# Antibody Variants Against Uroporphyrin-III Methyltransferase

Target, uroporphyrin-III methyltransferase (residues unprefixed): MIIHCKRAYEAASAGDGQRFLVDRLWPRGVSREQLQAQWLKDVAPSTELRQWFDHRAERWDAFRQRYQQELAAHPQLLAPLRDALDAGPVTLVYGARDTEHNQAVALREYLLSHPRRTP

Starting antibody Fv (heavy chain H:, light chain L:, each numbered sequentially): VH: QVQLVQSGAEVKKPGSSVKVSCKASGYLFAEHYTHWVRQAPGQGLEWMGEISLYIDETDYNQRFKGRVTITADESTSTAYMELSSLRSEDTAVYYCAREEPEMSLALDIWGQGTLVTVSS VL: DIVMTQTPLSLSVTPGQPASISCRSSQSVILSYGSNSLHWYLQKPGQSPQLLIYEGSRRFSGVPDRFSGSGSGTDFTLKISRVEAEDVGVYYCMQGKEGPFTFGQGTKLEIK

Predicted structure:
Amino acid sequence: MIIHCKRAYEAASAGDGQRFLVDRLWPRGVSREQLQAQWLKDVAPSTELRQWFDHRAERWDAFRQRYQQELAAHPQLLAPLRDALDAGPVTLVYGARDTEHNQAVALREYLLSHPRRTP
Amino acid sequence: QVQLVQSGAEVKKPGSSVKVSCKASGYLFAEHYTHWVRQAPGQGLEWMGEISLYIDETDYNQRFKGRVTITADESTSTAYMELSSLRSEDTAVYYCAREEPEMSLALDIWGQGTLVTVSS
Amino acid sequence: DIVMTQTPLSLSVTPGQPASISCRSSQSVILSYGSNSLHWYLQKPGQSPQLLIYEGSRRFSGVPDRFSGSGSGTDFTLKISRVEAEDVGVYYCMQGKEGPFTFGQGTKLEIK
Repeated sequence: MIIHCKRAYEAASAGDGQRFLVDRLWPRGVSREQLQAQWLKDVAPSTELRQWFDHRAERWDAFRQRYQQELAAHPQLLAPLRDALDAGPVTLVYGARDTEHNQAVALREYLLSHPRRTP
Repeated sequence: QVQLVQSGAEVKKPGSSVKVSCKASGYLFAEHYTHWVRQAPGQGLEWMGEISLYIDETDYNQRFKGRVTITADESTSTAYMELSSLRSEDTAVYYCAREEPEMSLALDIWGQGTLVTVSS
Repeated sequence: DIVMTQTPLSLSVTPGQPASISCRSSQSVILSYGSNSLHWYLQKPGQSPQLLIYEGSRRFSGVPDRFSGSGSGTDFTLKISRVEAEDVGVYYCMQGKEGPFTFGQGTKLEIK
């Protein structure tokens, strides 16, 4: 499985594969044509969890665990991502400035550690 | 239906404050920026500031720095604009408006406006 | 601040005739990652402003196709191909490229 994490403000590239926005807020100032991503707002962390995290690096470990619990509670929401991964590379697009401590990184970790069983 | 409904007209004395409310319905309030724009009688539109609850950000036009406070309450889906130290030139219609995130910061839904009259 | 300049400030048009309104910004209004943050609004008498054109050229939902927008960067034009009585009001351009967000002075459209 090839899963990239890319800021919404970076240009799309040929190696991105299918692109998915995993944020509850649309990246301000990016047109739909430029983003070229399917918006999976319900896969993004809950509003409460995102506001609690507030990009505080000291909360990263707790955020990862809580977000992965949210993902585990609603596995049906991951179907578009898992179907896309069966077809090729996927890029998780996010708005946050912190490229290491964001929901896309946590979602990538979850998908890599919880692969769909072969059909 | 998507709409913004504002509080009613107010008559105020110079030196006092006014707080205008803007209640959103038909959409997820916290997922949009809400803007405040005013229009003095016979004049054009003047942007006052904006708020987003999702990212907990507020920004103001520097012309109103220190006099305008924009807040919001997610539980009631309501934005507020408070203008202090009122002067006669603050007599205007005050609008709230929703920013549509996919339209390059366009304001797609506007409230009906609130007339604030400042007179002695 | 980005200054938005509209011309003309007033326009009197015979019904059925075209109208054209210019908006010029003091700086480019192209967003770093997107399109032009330039929007046109109509304020009919006694009403709130309503969005007509966004991103310089895109018609908002429900806006008649006699309204069109063109331009990029600093120079934009709103055109009404055939003015109708319901088009009376004040037209504003607005930039959302950077704060403070600013409007043109407005163009009053009247029927003569």

Every structure and effect reported here was predicted by computation, not measured.

## Trial 1: H:Y33E and L:L31I

In the starting design, the first reference, H:Y33 in CDR-H1 lay against R28, and L:L31 in CDR-L1 touched G29. Replacing them with glutamate and isoleucine was predicted to impair binding, and both changes were dropped. The variant could not be placed reliably on the target, leaving no contacts to explain the result.

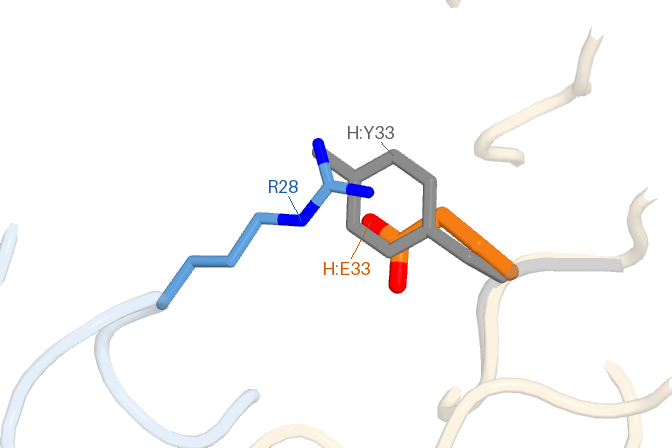
H:Y33E overlaid on the reference pose near R28, with the old side chain gray, the new one orange and the target blue. Throughout, dashed lines are the polar contacts of just the one model drawn; the text goes by what most predictions agree on, which may be fewer bonds.

## Trial 2: H:Y33K and H:L105F

H:Y33 became lysine, and H:L105 in CDR-H3, which also rested against R28, became phenylalanine. Predicted affinity fell, so the reference stood. No dependable binding geometry emerged. Altering two neighbors of R28 may have disturbed its fit, but neither change could be singled out.

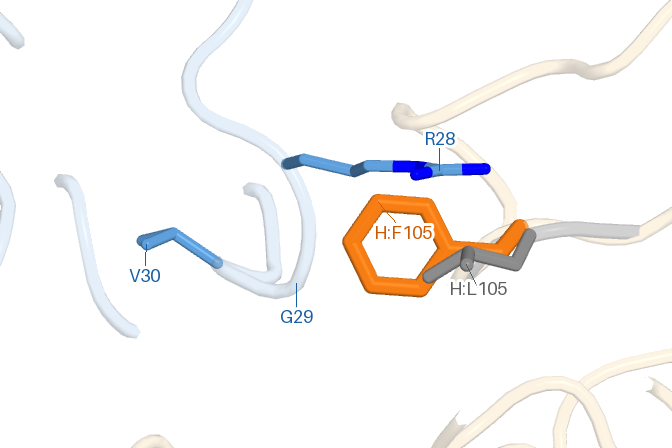
H:L105F overlaid on the reference pose, with R28, G29 and V30.

## Trial 3: H:E102G and L:R58K

Glycine replaced H:E102 in CDR-H3, which contacted W26 and W39 and formed a salt bridge with R32. Lysine replaced L:R58 in CDR-L2, the salt-bridge partner of E33. The pair was predicted to strengthen binding and entered the reference.

L:K58 kept its bridge, and H:G102 made a backbone-to-backbone hydrogen bond with R32. That arginine also gained a salt bridge with H:E100 and a backbone hydrogen bond with H:P101. Glycine's flexibility may have let the loop settle around R32, although the changes were not tested separately.

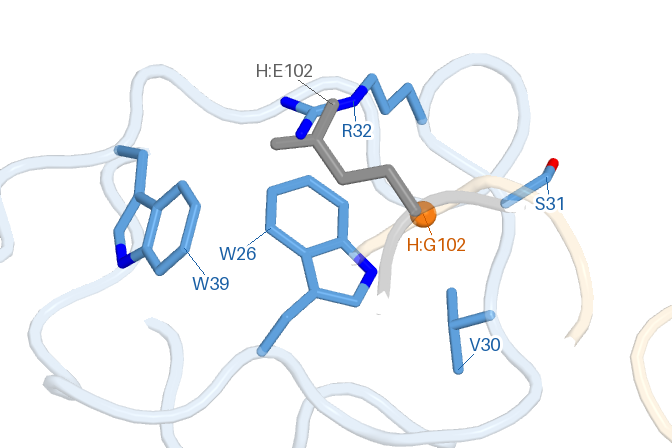
H:E102G with W26, R32 and W39.

## Trial 4: L:Y33L

Leucine replaced L:Y33 in CDR-L1, which touched Y9 and V30 and made a backbone hydrogen bond to Q34. Predicted affinity rose, and the change was kept. Leucine preserved these contacts and also packed against Q34, suggesting that a compact hydrophobic side chain fitted better than the ring.

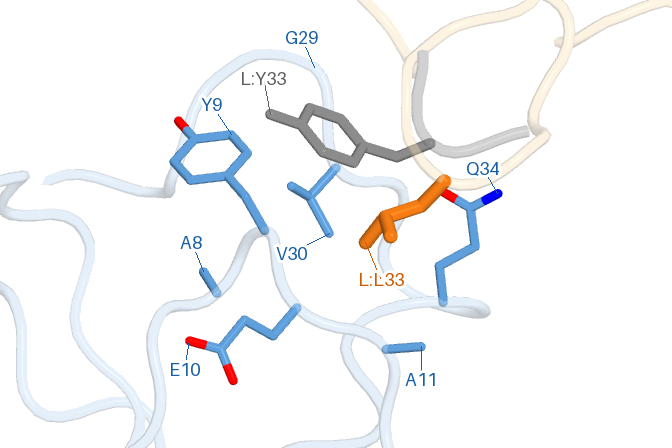
L:Y33L with Y9, V30 and Q34.

## Trial 5: H:S104T

H:S104 in CDR-H3, which only grazed S31, became threonine. Predicted binding was essentially unchanged, and serine stayed. Threonine brushed G29 and S31, so its extra methyl group probably buried too little surface to matter.

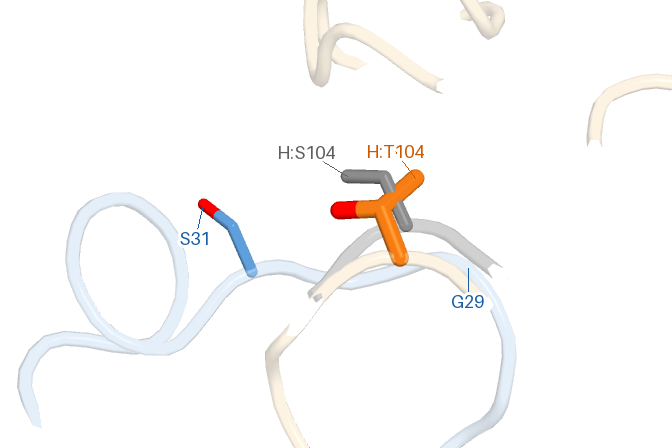
H:S104T beside G29 and S31.

## Trial 6: H:Y54W

Tryptophan replaced H:Y54 in CDR-H2, which nestled against R24, L25, T47 and R50. The change was predicted to weaken binding and was discarded. Tryptophan touched the same residues, so the contacts did not explain the loss; perhaps the larger ring fitted less comfortably.

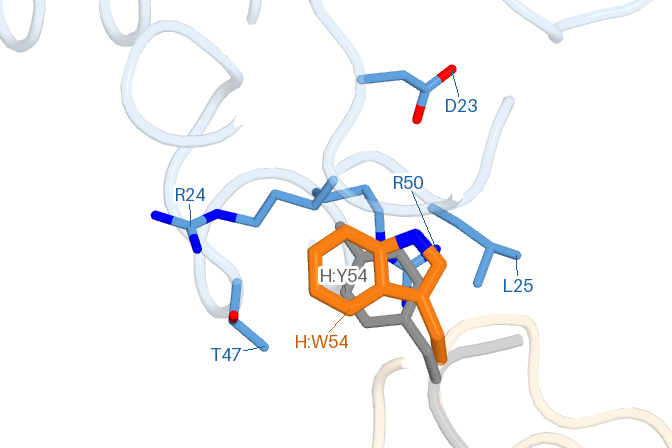
H:Y54W among R24, L25, T47 and R50.

## Trial 7: L:G34A and L:S35R

In CDR-L1, L:G34 became alanine and L:S35 became arginine. The glycine had lightly touched Q34, and the serine had skimmed G29, S31 and Q34. Predicted affinity fell sharply, and neither change was kept. The modelled complex was too uncertain to interpret. A long, charged arginine may have been hard to accommodate, but its effect was not isolated.

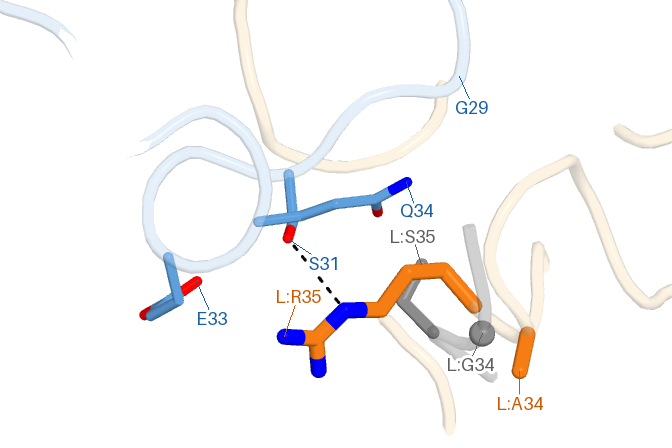
L:S35R and L:G34A with G29, S31, E33 and Q34.

## Trial 8: H:E100Y

H:E100 in CDR-H3, salt-bridged to R32, was exchanged for tyrosine. This was predicted to impair binding, so glutamate remained. Tyrosine made only marginal contact with R32, and the lost charge pairing was the likely cost.

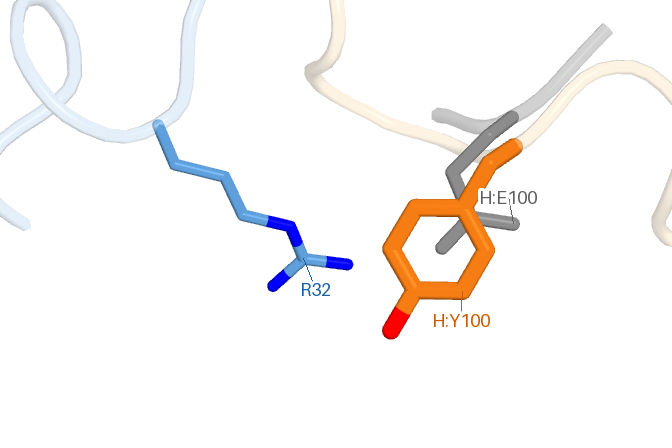
H:E100Y beside R32.

## Trial 9: H:P101W and L:G34Q

Tryptophan replaced H:P101 in CDR-H3, which lay against W26 and W39 and made a backbone hydrogen bond to R32. Glutamine replaced L:G34, at the edge of Q34. Together they were predicted to improve binding, and the variant became the reference.

H:W101 retained proline's contacts and added packing against R32, while L:Q34 remained peripheral. Elsewhere, H:E31 gained contact with L25, and H:M103 with R32. A broad indole ring plausibly suited this patch of aromatic and arginine side chains, though this trial alone could not apportion the gain.

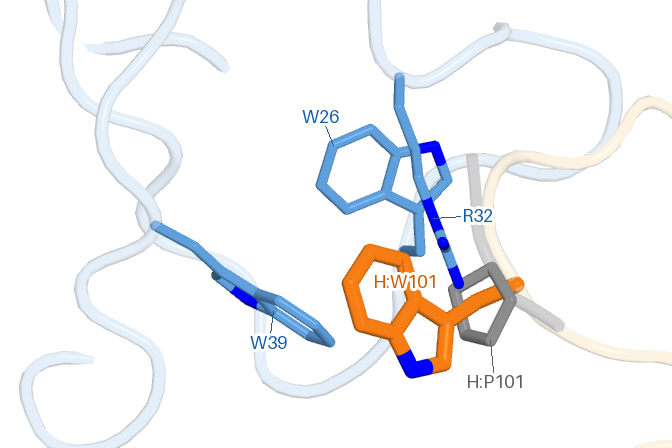
H:P101W with W26, R32 and W39.

## Trial 10: H:W101E and L:L31Q

H:W101, set against W26, R32 and W39, became glutamate, and L:L31, against G29, became glutamine. The pair was predicted to weaken binding greatly and was rejected.

H:E101 still touched both tryptophans but lost R32, and L:Q31 scarcely reached G29. The H:E100 salt bridge, the H:E31 contact with L25 and a backbone hydrogen bond from H:Y54 to R50 also vanished, although H:L53 gained one to Q51. Polar side chains were probably poor substitutes for hydrophobic packing at one or both sites.

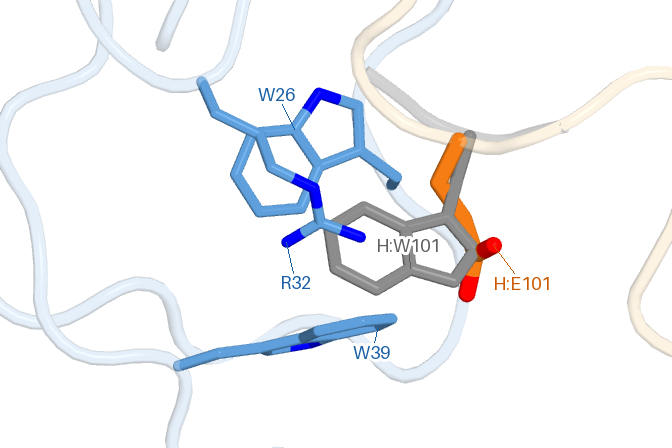
H:W101E with W26, R32 and W39.

## Trial 11: H:Y33R and H:I55V

Arginine replaced H:Y33 alongside R28, and valine replaced H:I55 in CDR-H2, which just reached L25 and R50. Predicted affinity held about level, and the reference was retained.

H:R33 still packed against R28 despite their like charges, valine's contacts stayed slight, and H:Y54 lost its backbone hydrogen bond to R50. Arginines can stack through their flat guanidinium groups, which may have offset the repulsion.

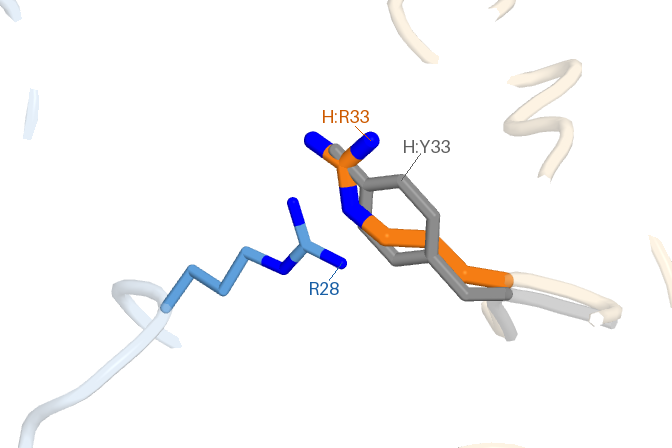
H:Y33R beside R28.

## Trial 12: H:W101P

H:W101, which covered W26, R32 and W39, was returned to proline while L:Q34 stayed. Predicted affinity fell, so tryptophan was kept.

Proline held on to W26 and the backbone hydrogen bond to R32, but no longer packed against R32 or W39. The contacts of H:E31 with L25 and H:M103 with R32 disappeared, as did the H:Y54 hydrogen bond to R50. This reversal isolated a contribution from tryptophan, probably through both direct packing and support of other contacts.

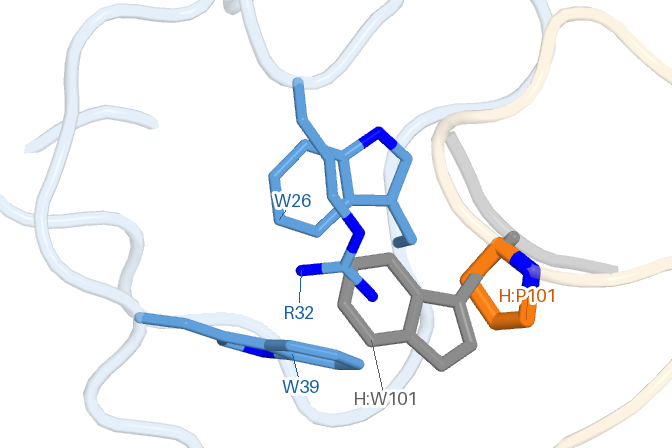
H:W101P with W26, R32 and W39.

## Trial 13: H:I55Y

H:I55, in glancing contact with L25 and R50, became tyrosine. The change was predicted to strengthen binding and was carried forward. Tyrosine packed against L25, its longer side chain apparently reaching a hydrophobic surface that isoleucine and valine had only brushed.

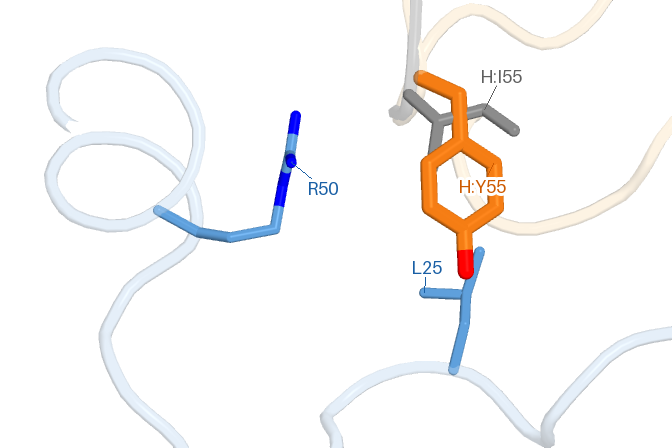
H:I55Y with L25 and R50.

## Trial 14: H:E50I

Isoleucine replaced H:E50 in CDR-H2, which formed a salt bridge with R28. Predicted affinity fell steeply, and the reference kept glutamate. Isoleucine hardly touched R28, and a new backbone hydrogen bond from H:L53 to Q51 did not compensate. The arginine probably needed a countercharge at this position.

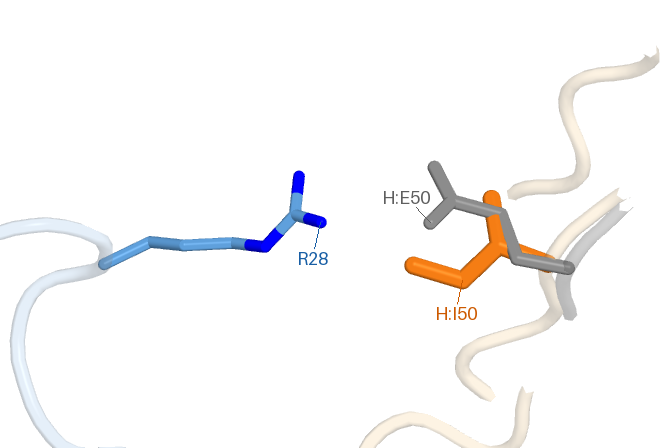
H:E50I beside R28.

## Trial 15: H:E31D and H:Y54D

Aspartate replaced both H:E31 and H:Y54. The glutamate, in CDR-H1, had touched R24 and L25 and formed a salt bridge with K41. The tyrosine had contacted R24, L25, T47 and R50, with backbone hydrogen bonds to R50 and Q51. Predicted binding stayed much the same, and the pair was not adopted.

H:D54 retained only L25, while H:D31 touched L25 and bridged both R24 and K41. H:E57 paired with R28, and H:Y55 hydrogen-bonded to the W26 backbone. These polar gains may have balanced the lost tyrosine contacts, the separation of H:M103 from R32 and a new like-charge approach of L:E55 to E33.

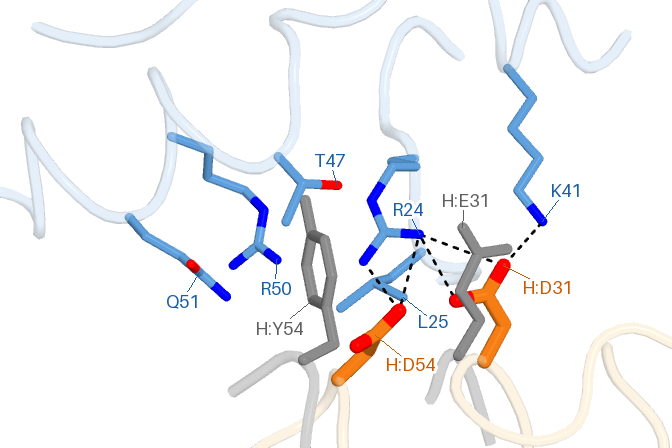
H:Y54D and H:E31D with R24, L25, K41, T47, R50 and Q51.

## The final design

The best design was the reference set in trial 13, carrying H:I55Y, H:P101W, H:E102G, L:Y33L, L:G34Q and L:R58K. Its interface was modelled with confidence, and its predicted binding was far stronger than that of the start.

Final sequence: VH: QVQLVQSGAEVKKPGSSVKVSCKASGYLFAEHYTHWVRQAPGQGLEWMGEISLYYDETDYNQRFKGRVTITADESTSTAYMELSSLRSEDTAVYYCAREEWGMSLALDIWGQGTLVTVSS VL: DIVMTQTPLSLSVTPGQPASISCRSSQSVILSLQSNSLHWYLQKPGQSPQLLIYEGSKRFSGVPDRFSGSGSGTDFTLKISRVEAEDVGVYYCMQGKEGPFTFGQGTKLEIK

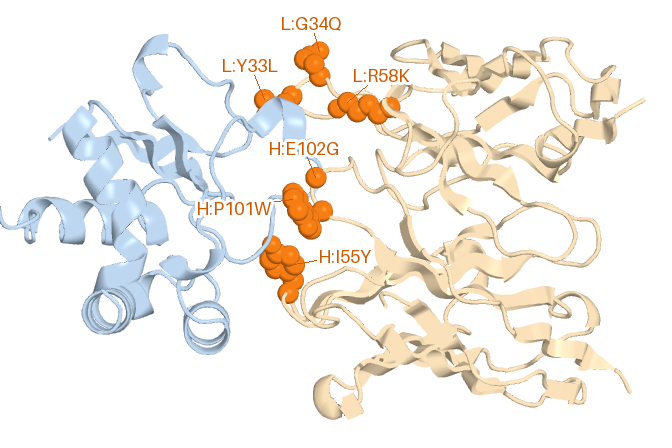
The final complex, with the target pale blue, the binder pale orange and side chains that differ from the start as orange spheres.

## What the target wants from a binder

The predictions favored acidic partners for the target's basic residues: H:E50 and H:E99 for R28, H:E100 for R32, and H:E31 for K41. Single changes supported this at H:E50 and H:E100. Conversely, a basic residue, L:K58, met E33.

They also favored packing matched to each site: a broad aromatic at H:W101 for W26, R32 and W39, a tyrosine at H:Y55 for L25, and a compact hydrophobe at L:L33 for Y9, V30 and Q34. H:Y54 covered the patch around R24 and R50, while H:Y33 and H:L105 flanked R28. Flexible H:G102 was favored, though tested only with L:K58.

The changes to avoid, by these predictions, were removing the charge of H:E50 or H:E100, enlarging H:Y54 to tryptophan and shrinking H:W101 to proline. Polar replacements of H:W101 and L:L31 together fared very poorly, as did L:G34A with L:S35R. Pairs that put glutamate or lysine in place of H:Y33 were also disfavored, although one containing arginine was tolerated.